# Design review of an antibody Fv against Q0ATU2

The target was the protein with UniProt accession Q0ATU2, or a domain of it: MLDKKARIRTSREYRNVFEKGKRLSGRFLIIYYVENALDNNRFGFITNKKIGMAVIRNRIKRQLRAIVREYQGQVKNKHDIVLVARAGIGKSSFEGMEKDYIAIMKKAGLFARNANKID

The starting Fv, numbered sequentially along each chain, was: VH: QVQLVQSGAEVKKPGASVKVSCKASGYTFTSYDINWVRQATGQGLEWMGWMNPDSGDTGYAQKFQGRVTMTRNTSISTAYMELSSLRSEDTAVYYCAKDLSYYETSYFDYWGQGTTVTVSS VL: QSVLTQPPSVSAAPGQKVTISCSGSSSNIGDNYVSWYQQLPGTAPKLLIYDNDKRPSGIPDRFSGSKSGTSATLGITGLQTGDEADYYCGTWDSSLSAEYVFGGGTKLTVL

This is the structural model for those sequences.
Amino acid sequence: MLDKKARIRTSREYRNVFEKGKRLSGRFLIIYYVENALDNNRFGFITNKKIGMAVIRNRIKRQLRAIVREYQGQVKNKHDIVLVARAGIGKSSFEGMEKDYIAIMKKAGLFARNANKID
Amino acid sequence: QVQLVQSGAEVKKPGASVKVSCKASGYTFTSYDINWVRQATGQGLEWMGWMNPDSGDTGYAQKFQGRVTMTRNTSISTAYMELSSLRSEDTAVYYCAKDLSYYETSYFDYWGQGTTVTVSS
Amino acid sequence: QSVLTQPPSVSAAPGQKVTISCSGSSSNIGDNYVSWYQQLPGTAPKLLIYDNDKRPSGIPDRFSGSKSGTSATLGITGLQTGDEADYYCGTWDSSLSAEYVFGGGTKLTVL
Repeated sequence: MLDKKARIRTSREYRNVFEKGKRLSGRFLIIYYVENALDNNRFGFITNKKIGMAVIRNRIKRQLRAIVREYQGQVKNKHDIVLVARAGIGKSSFEGMEKDYIAIMKKAGLFARNANKID
Repeated sequence: QVQLVQSGAEVKKPGASVKVSCKASGYTFTSYDINWVRQATGQGLEWMGWMNPDSGDTGYAQKFQGRVTMTRNTSISTAYMELSSLRSEDTAVYYCAKDLSYYETSYFDYWGQGTTVTVSS
Repeated sequence: QSVLTQPPSVSAAPGQKVTISCSGSSSNIGDNYVSWYQQLPGTAPKLLIYDNDKRPSGIPDRFSGSKSGTSATLGITGLQTGDEADYYCGTWDSSLSAEYVFGGGTKLTVL
């Protein structure tokens, strides 16, 4: 479970990441990320209406939060990071989402040096 | 500043296909979805689908599933909508629209000028 | 036969006010933010109201929006002849697959 400090909460915070951040697309996910002025990372999760019904969107959000929680210790600090679910994510497995997250975060340079333990 | 410029009018026969282009400027093309909306003469607006220019992901209205393909060329900031197996009832003005829906909200803040497609025998 | 129901037409004199209703269901207006679009004769639609009640830059405050339950309302005060247009509500609908839906449109006549 992500700590309250590690959550992007307000529309203004989300907008800052979308407008000022860098963007990188994977198979199931898009990430937006920007440096913040805090001592910690913050994570946001977007599953918009285009993905499907609310129950499906809520399941996907829970799965993504679990993935982020598992790897959060490997993420470089001082970043606001928003995960946007792509339309095809409903067809993915938990393991598929996890692999996609790892690949994107490596491409973004957001994992610390020991992230290579996963490979 | 933001501008969506569409290709010119098309006249087609039943059974043909049409491909409409929409060139974007004044914003980062890959950061926002493009939606396609059509309007038959004297009728209301009809949503056809969305396309994400970065990933190429699409979502089509059920009515058009199997007949519509939405694509893009990011190097020239251009979106495309292709509608196949045309019928006379596909005669309409076709619009592209910029979607501002990376949040829980979605609306079309800028629209192209429209492309008239006429299907007649 | 639009998913969202609007009156086909409304009219009022210059300087007066009108409201335009948009009726839907829990899967669209109930669960999602509503937008309003203005379409002047012979032109593309233009965003007028977003997120139920917010105006984009350049839209005067005599245009207002609201939402209650499964209904949305567009309000226009101080009517001008340049307000003659078709007005559409729009929102996402998640009852089957996620699709964007428009109301049938309302023709405003300023007499």

All structures and binding effects described here were predicted by a model, and none was measured experimentally.

Variant 1. Heavy-chain T30→D and Y103→S together ranked as poorly as the starting design, which remained the reference. Neither Fv could be placed reliably on the target, so there were no contacts to compare.

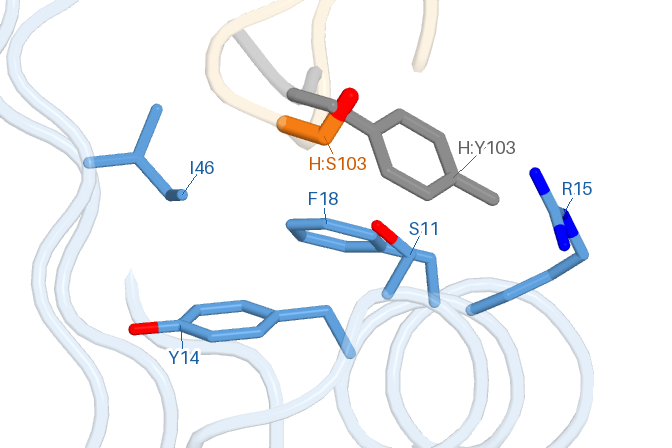
Heavy-chain Y103→S near target S11, Y14, R15, F18 and I46, with the old side chain gray, the new one orange and target residues blue. In every panel, a dashed line is a polar contact in that particular model; the description keeps to bonds found in a majority of the models.

Variant 2. Heavy-chain D54→Y and D57→N, both in CDR-H2, ranked far higher and became the reference. A defined pose emerged, with Y54 lying against target G26 and R27, and N57 touching target G88 and hydrogen bonding to its backbone. An aromatic ring and a neutral amide plausibly suited these loops better than two short carboxylates, although their contributions were not separated.

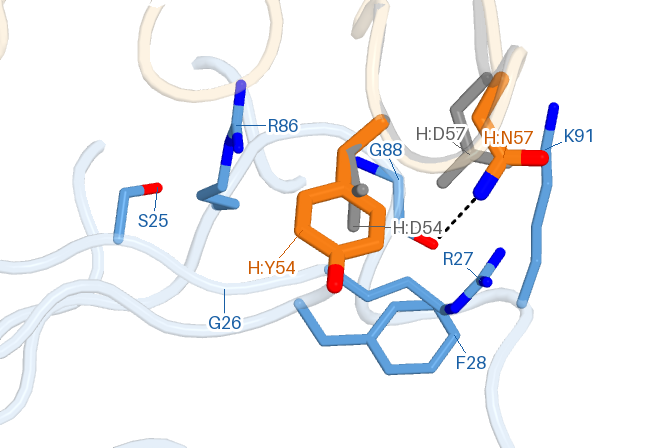
Heavy-chain D54→Y and D57→N near target G26, R27 and G88, with the old binder overlaid on the new pose.

Variant 3. Heavy-chain Y32→W in CDR-H1, with the reversion Y54→D, was computed to be strongly unfavorable. In the reference, heavy-chain Y32 had rested on target R23, and Y54 on target G26 and R27. The variant had no dependable pose. Losing the ring at 54 was a likely cause, but the bulkier tryptophan could have contributed.

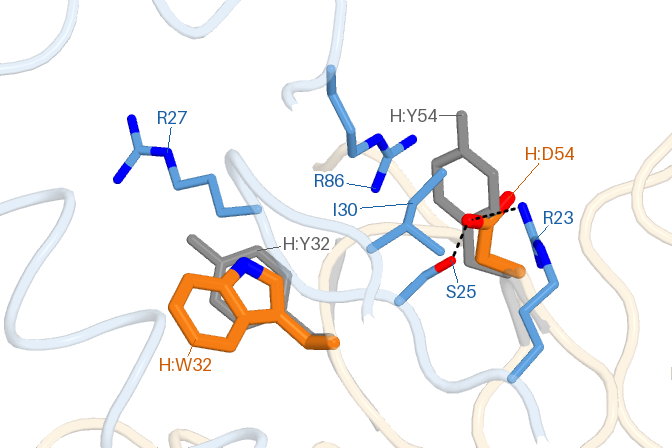
Heavy-chain Y32→W and Y54→D near target R23, S25 and R27, with the old binder overlaid on the new pose.

Variant 4. Heavy-chain K98→R and S101→E in CDR-H3 were expected to hurt badly. K98 had made no lasting target contact, whereas the backbone of S101 had hydrogen bonded to target Y32. After the mutations, the Fv's placement became uncertain. Glutamate may have been too long for position 101, though it was not tested alone.

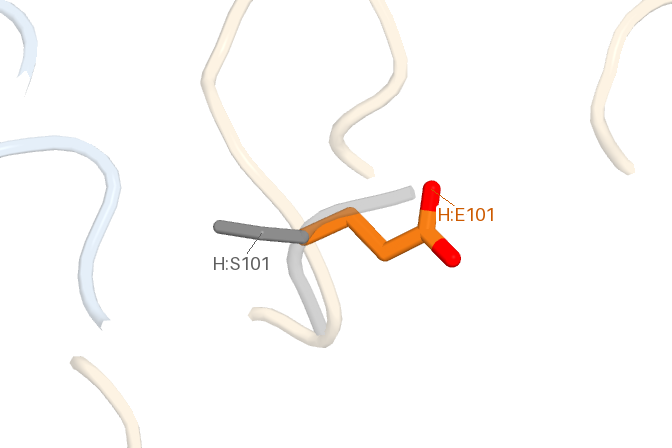
Heavy-chain S101→E, with the old binder overlaid on the new pose and no target residue near enough to draw.

Variant 5. With heavy-chain N57→D and K98→R, the design probably ranked lower, and the reference stood. D57 still touched target G88 but lost the hydrogen bond to its backbone, perhaps because aspartate lacks asparagine's side-chain donor. Heavy-chain Y102 also lost its hydrogen bond to target E19. Neither residue at heavy-chain 98 engaged the target consistently.

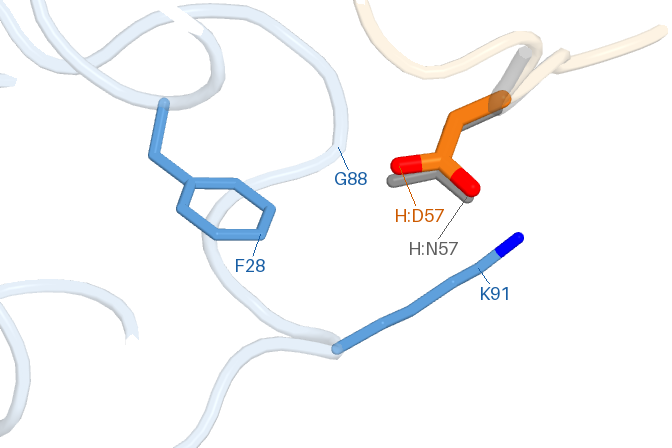
Heavy-chain N57→D beside target F28, G88 and K91.

Variant 6. Heavy-chain S31→D and Y54→D ranked far lower. The backbone of S31, in CDR-H1, had hydrogen bonded to target R23 and S25, while Y54 had covered target G26 and R27. No reliable pose remained. Both variants that restored D54 had now lost the pose, which implicated the missing tyrosine, although each carried a second mutation.

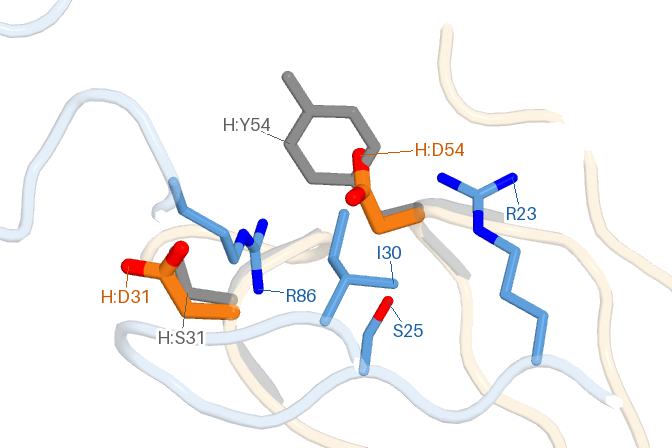
Heavy-chain S31→D and Y54→D near target R23, S25 and R86, with the old binder overlaid on the new pose.

Variant 7. Heavy-chain S31→G, N57→Y, K98→R, L100→Y and E104→Q were computed to be highly favorable, and all were carried forward. Y57 traded the hydrogen bond to target G88 for broader packing across target F28, G88 and K91. G31 kept a backbone bond to target R23 but not S25. The others changed little: R98 stayed disengaged, Y100 grazed target R23 and Y32, and Q104 still met target I46. Heavy-chain Y102 gained packing against target R15, while heavy-chain N52 and Y103 lost hydrogen bonds to target R86 and S11, respectively. The wider footprint at 57 may have helped, but no single mutation could be credited.

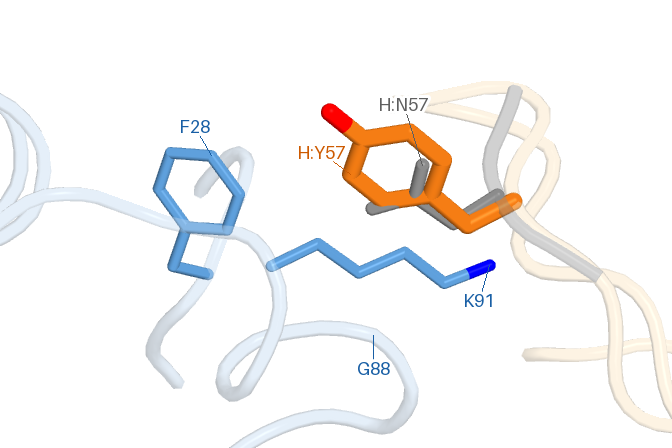
Heavy-chain N57→Y beside target F28, G88 and K91.

Variant 8. Combining heavy-chain Y57→E with light-chain K54→R and S95→E left the ranking about level and the reference unchanged. E57 kept target G88 and exchanged packing on target F28 and K91 for a salt bridge to that lysine. Light-chain R54, in CDR-L2, paired with target E19 but remained near the like charge of target R15. Light-chain position 95 stayed out of contact. Heavy-chain N52 regained its bond to target R86, and light-chain N32 switched from packing to hydrogen bonding with target K49. Gains and losses may have cancelled.

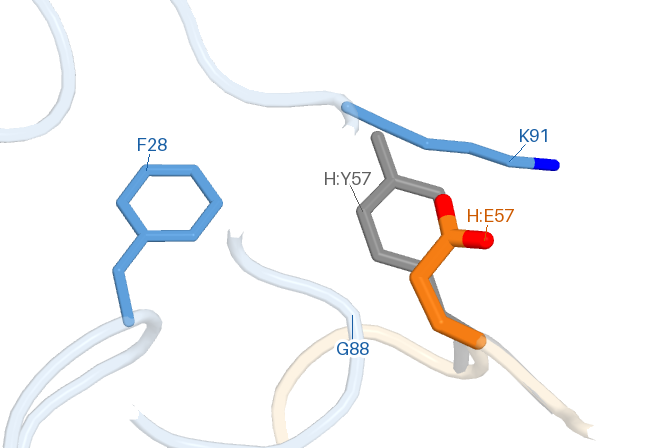
Heavy-chain Y57→E beside target F28, G88 and K91.

Variant 9. Light-chain S94→D in CDR-L3 was computed to be roughly neutral and was not kept. The aspartate stayed against target K49 and added salt bridges to target K49 and R57. Light-chain D51 and W92 also gained packing on target R15 and K49, respectively. The new ion pairs may only have repaid the cost of shedding water from their charges.

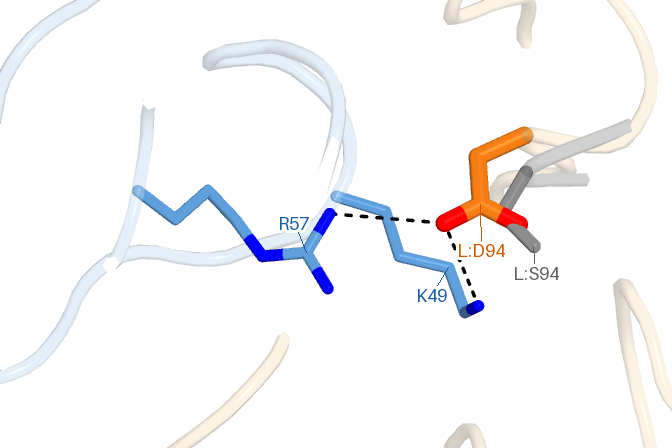
Light-chain S94→D beside target K49 and R57.

Variant 10. Heavy-chain Q104→E and Y110→V in CDR-H3 were expected to make little difference, so the reference stood. Where Q104 had packed against target I46, E104 only brushed target I46 and N48, but heavy-chain T105 gained a backbone hydrogen bond to that asparagine. Neither residue at heavy-chain 110 held a target contact.

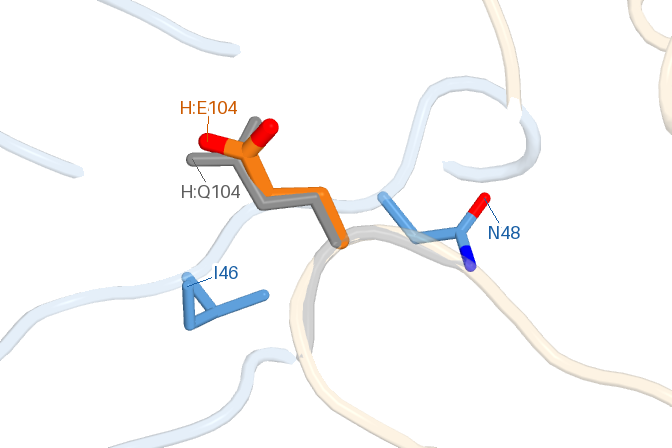
Heavy-chain Q104→E beside target I46 and N48.

Variant 11. The single mutation heavy-chain S55→A in CDR-H2 ranked far lower. Alanine touched target R27 just as serine had, so the local contact did not explain the drop. Elsewhere, heavy-chain Y57 lost packing on target F28, and Y102 on target R15 and E19. New contacts from heavy-chain W50, S101 and Y103 to target G88, K50 and S11, respectively, did not compensate. The serine hydroxyl may have supported a loop shape that positioned the wider interface.

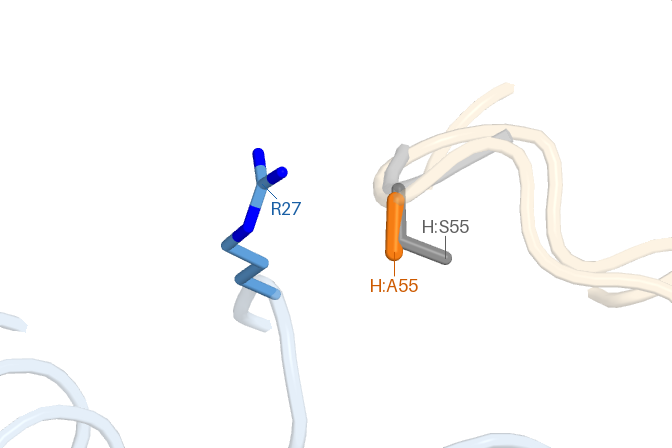
Heavy-chain S55→A beside target R27.

Variant 12. Heavy-chain Q104→E with light-chain D31→N ranked alongside the reference and was set aside. E104 again only skimmed target I46 and N48. In CDR-L1, a backbone hydrogen bond from N31 replaced the salt bridge to target K49, and light-chain N32 and S94 stopped packing there. Heavy-chain S55 left target R27, while N52 bonded to target R86. The salt bridge therefore seemed dispensable in this setting.

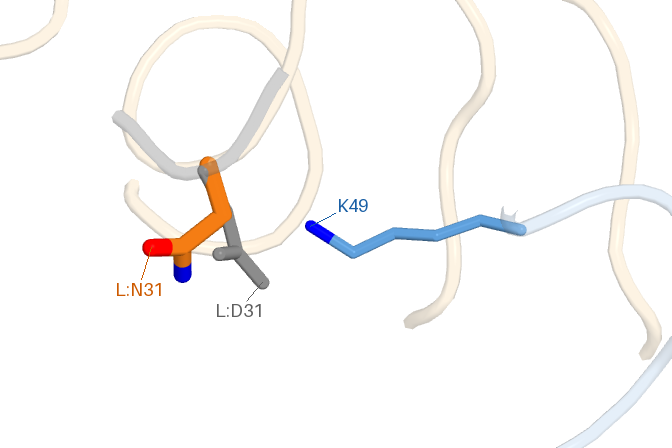
Light-chain D31→N beside target K49.

Variant 13. Heavy-chain Y57→E and S101→D were expected to help slightly and entered the reference. E57 gave up target F28 but packed against target G88 and K91, forming a salt bridge with the latter. D101 retained the backbone bond to target Y32 and added packing on target I30 and V84, a hydrogen bond to target N48 and a salt bridge to target K50. Heavy-chain W50 reached target G88, but heavy-chain D33 lost its own bridge to target K50, an exchange that may have limited the gain. Since Y57→E had appeared in the level-ranking variant 8, D101 was the likelier contributor, though it was not isolated.

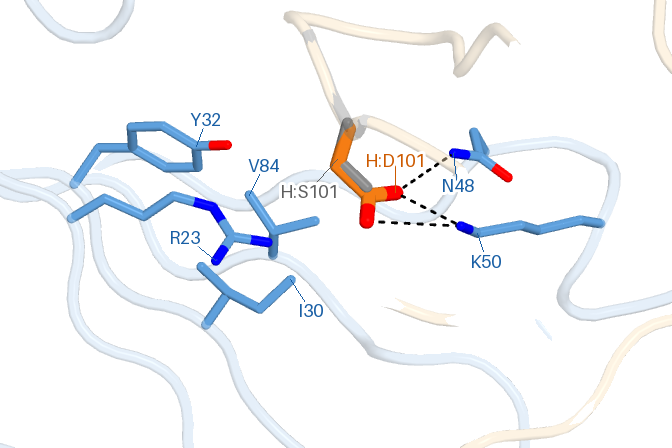
Heavy-chain S101→D among target I30, Y32, N48, K50 and V84.

Variant 14. Heavy-chain Q104→E with light-chain N32→S, D53→N and L96→P ranked slightly higher and became the reference. E104 packed against target I46, which Q104 had by then only grazed. Light-chain S32 preserved packing on target K49, now joined by light-chain D31. Light-chain position 53, in CDR-L2, remained disengaged, and P96, in CDR-L3, lost leucine's faint contact with target M53. These small shifts singled out no cause.

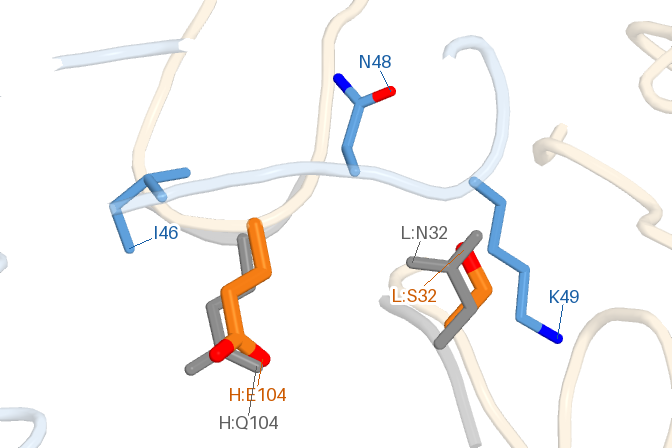
Heavy-chain Q104→E and light-chain N32→S near target I46, N48 and K49.

Variant 15. Light-chain S32→T and E99→D were computed to be about neutral and were not adopted. T32 lay against target K49 as serine had, and neither acid at CDR-L3 position 99 engaged the target steadily. Heavy-chain D101 picked up a hydrogen bond to target N48 without evident benefit.

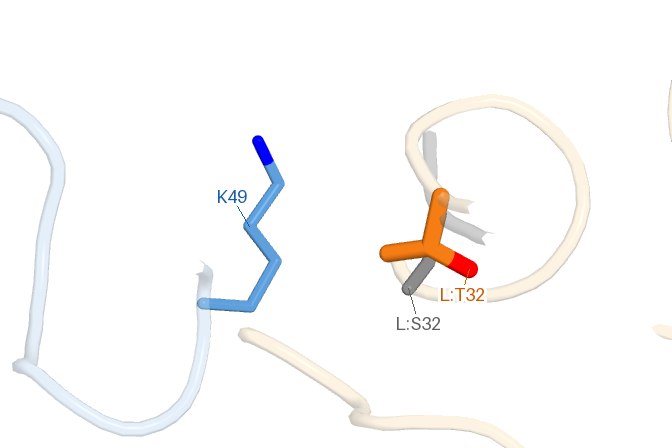
Light-chain S32→T beside target K49.

The best design overall was variant 14: VH: QVQLVQSGAEVKKPGASVKVSCKASGYTFTGYDINWVRQATGQGLEWMGWMNPYSGETGYAQKFQGRVTMTRNTSISTAYMELSSLRSEDTAVYYCARDYDYYETSYFDYWGQGTTVTVSS VL: QSVLTQPPSVSAAPGQKVTISCSGSSSNIGDSYVSWYQQLPGTAPKLLIYDNNKRPSGIPDRFSGSKSGTSATLGITGLQTGDEADYYCGTWDSSPSAEYVFGGGTKLTVL

It ranked far higher than the start and had a confidently predicted interface. It carried heavy-chain S31→G, D54→Y, D57→E, K98→R, L100→Y and S101→D, plus light-chain N32→S, D53→N and L96→P. Heavy-chain position 104 had returned to glutamate.

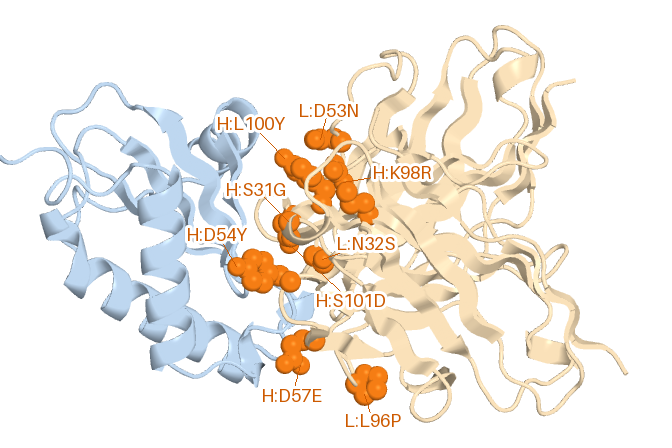
The final complex, with the target pale blue, the binder pale orange and side chains differing from the start as orange spheres.

Against this basic target, the predictions favored aromatic packing supported by well-placed acids. In heavy-chain CDR-H2, that meant tyrosine at 54 over target G26 and R27, serine at 55, and tyrosine or glutamate at 57, both long enough to reach target K91. In the favored CDR-H3, heavy-chain Y102 and Y103 covered the target helix spanning S11 to E19, while D99 and the short acid D101 paired with target K50. Position 104 accepted glutamate or glutamine. Heavy-chain CDR-H1 supplied backbone bonds to target R23, S25 and R86, with a small residue at 31, and several polar light-chain residues were tolerated around target K49.

The predictions argued most directly against alanine at heavy-chain 55. Aspartate at heavy-chain 54 and, less certainly, glutamate at 101 and aspartate at 57 were also disfavored, though only in combination with other mutations. Extra light-chain salt bridges brought no clear predicted gain, so charge matching alone appeared to be a poor guide.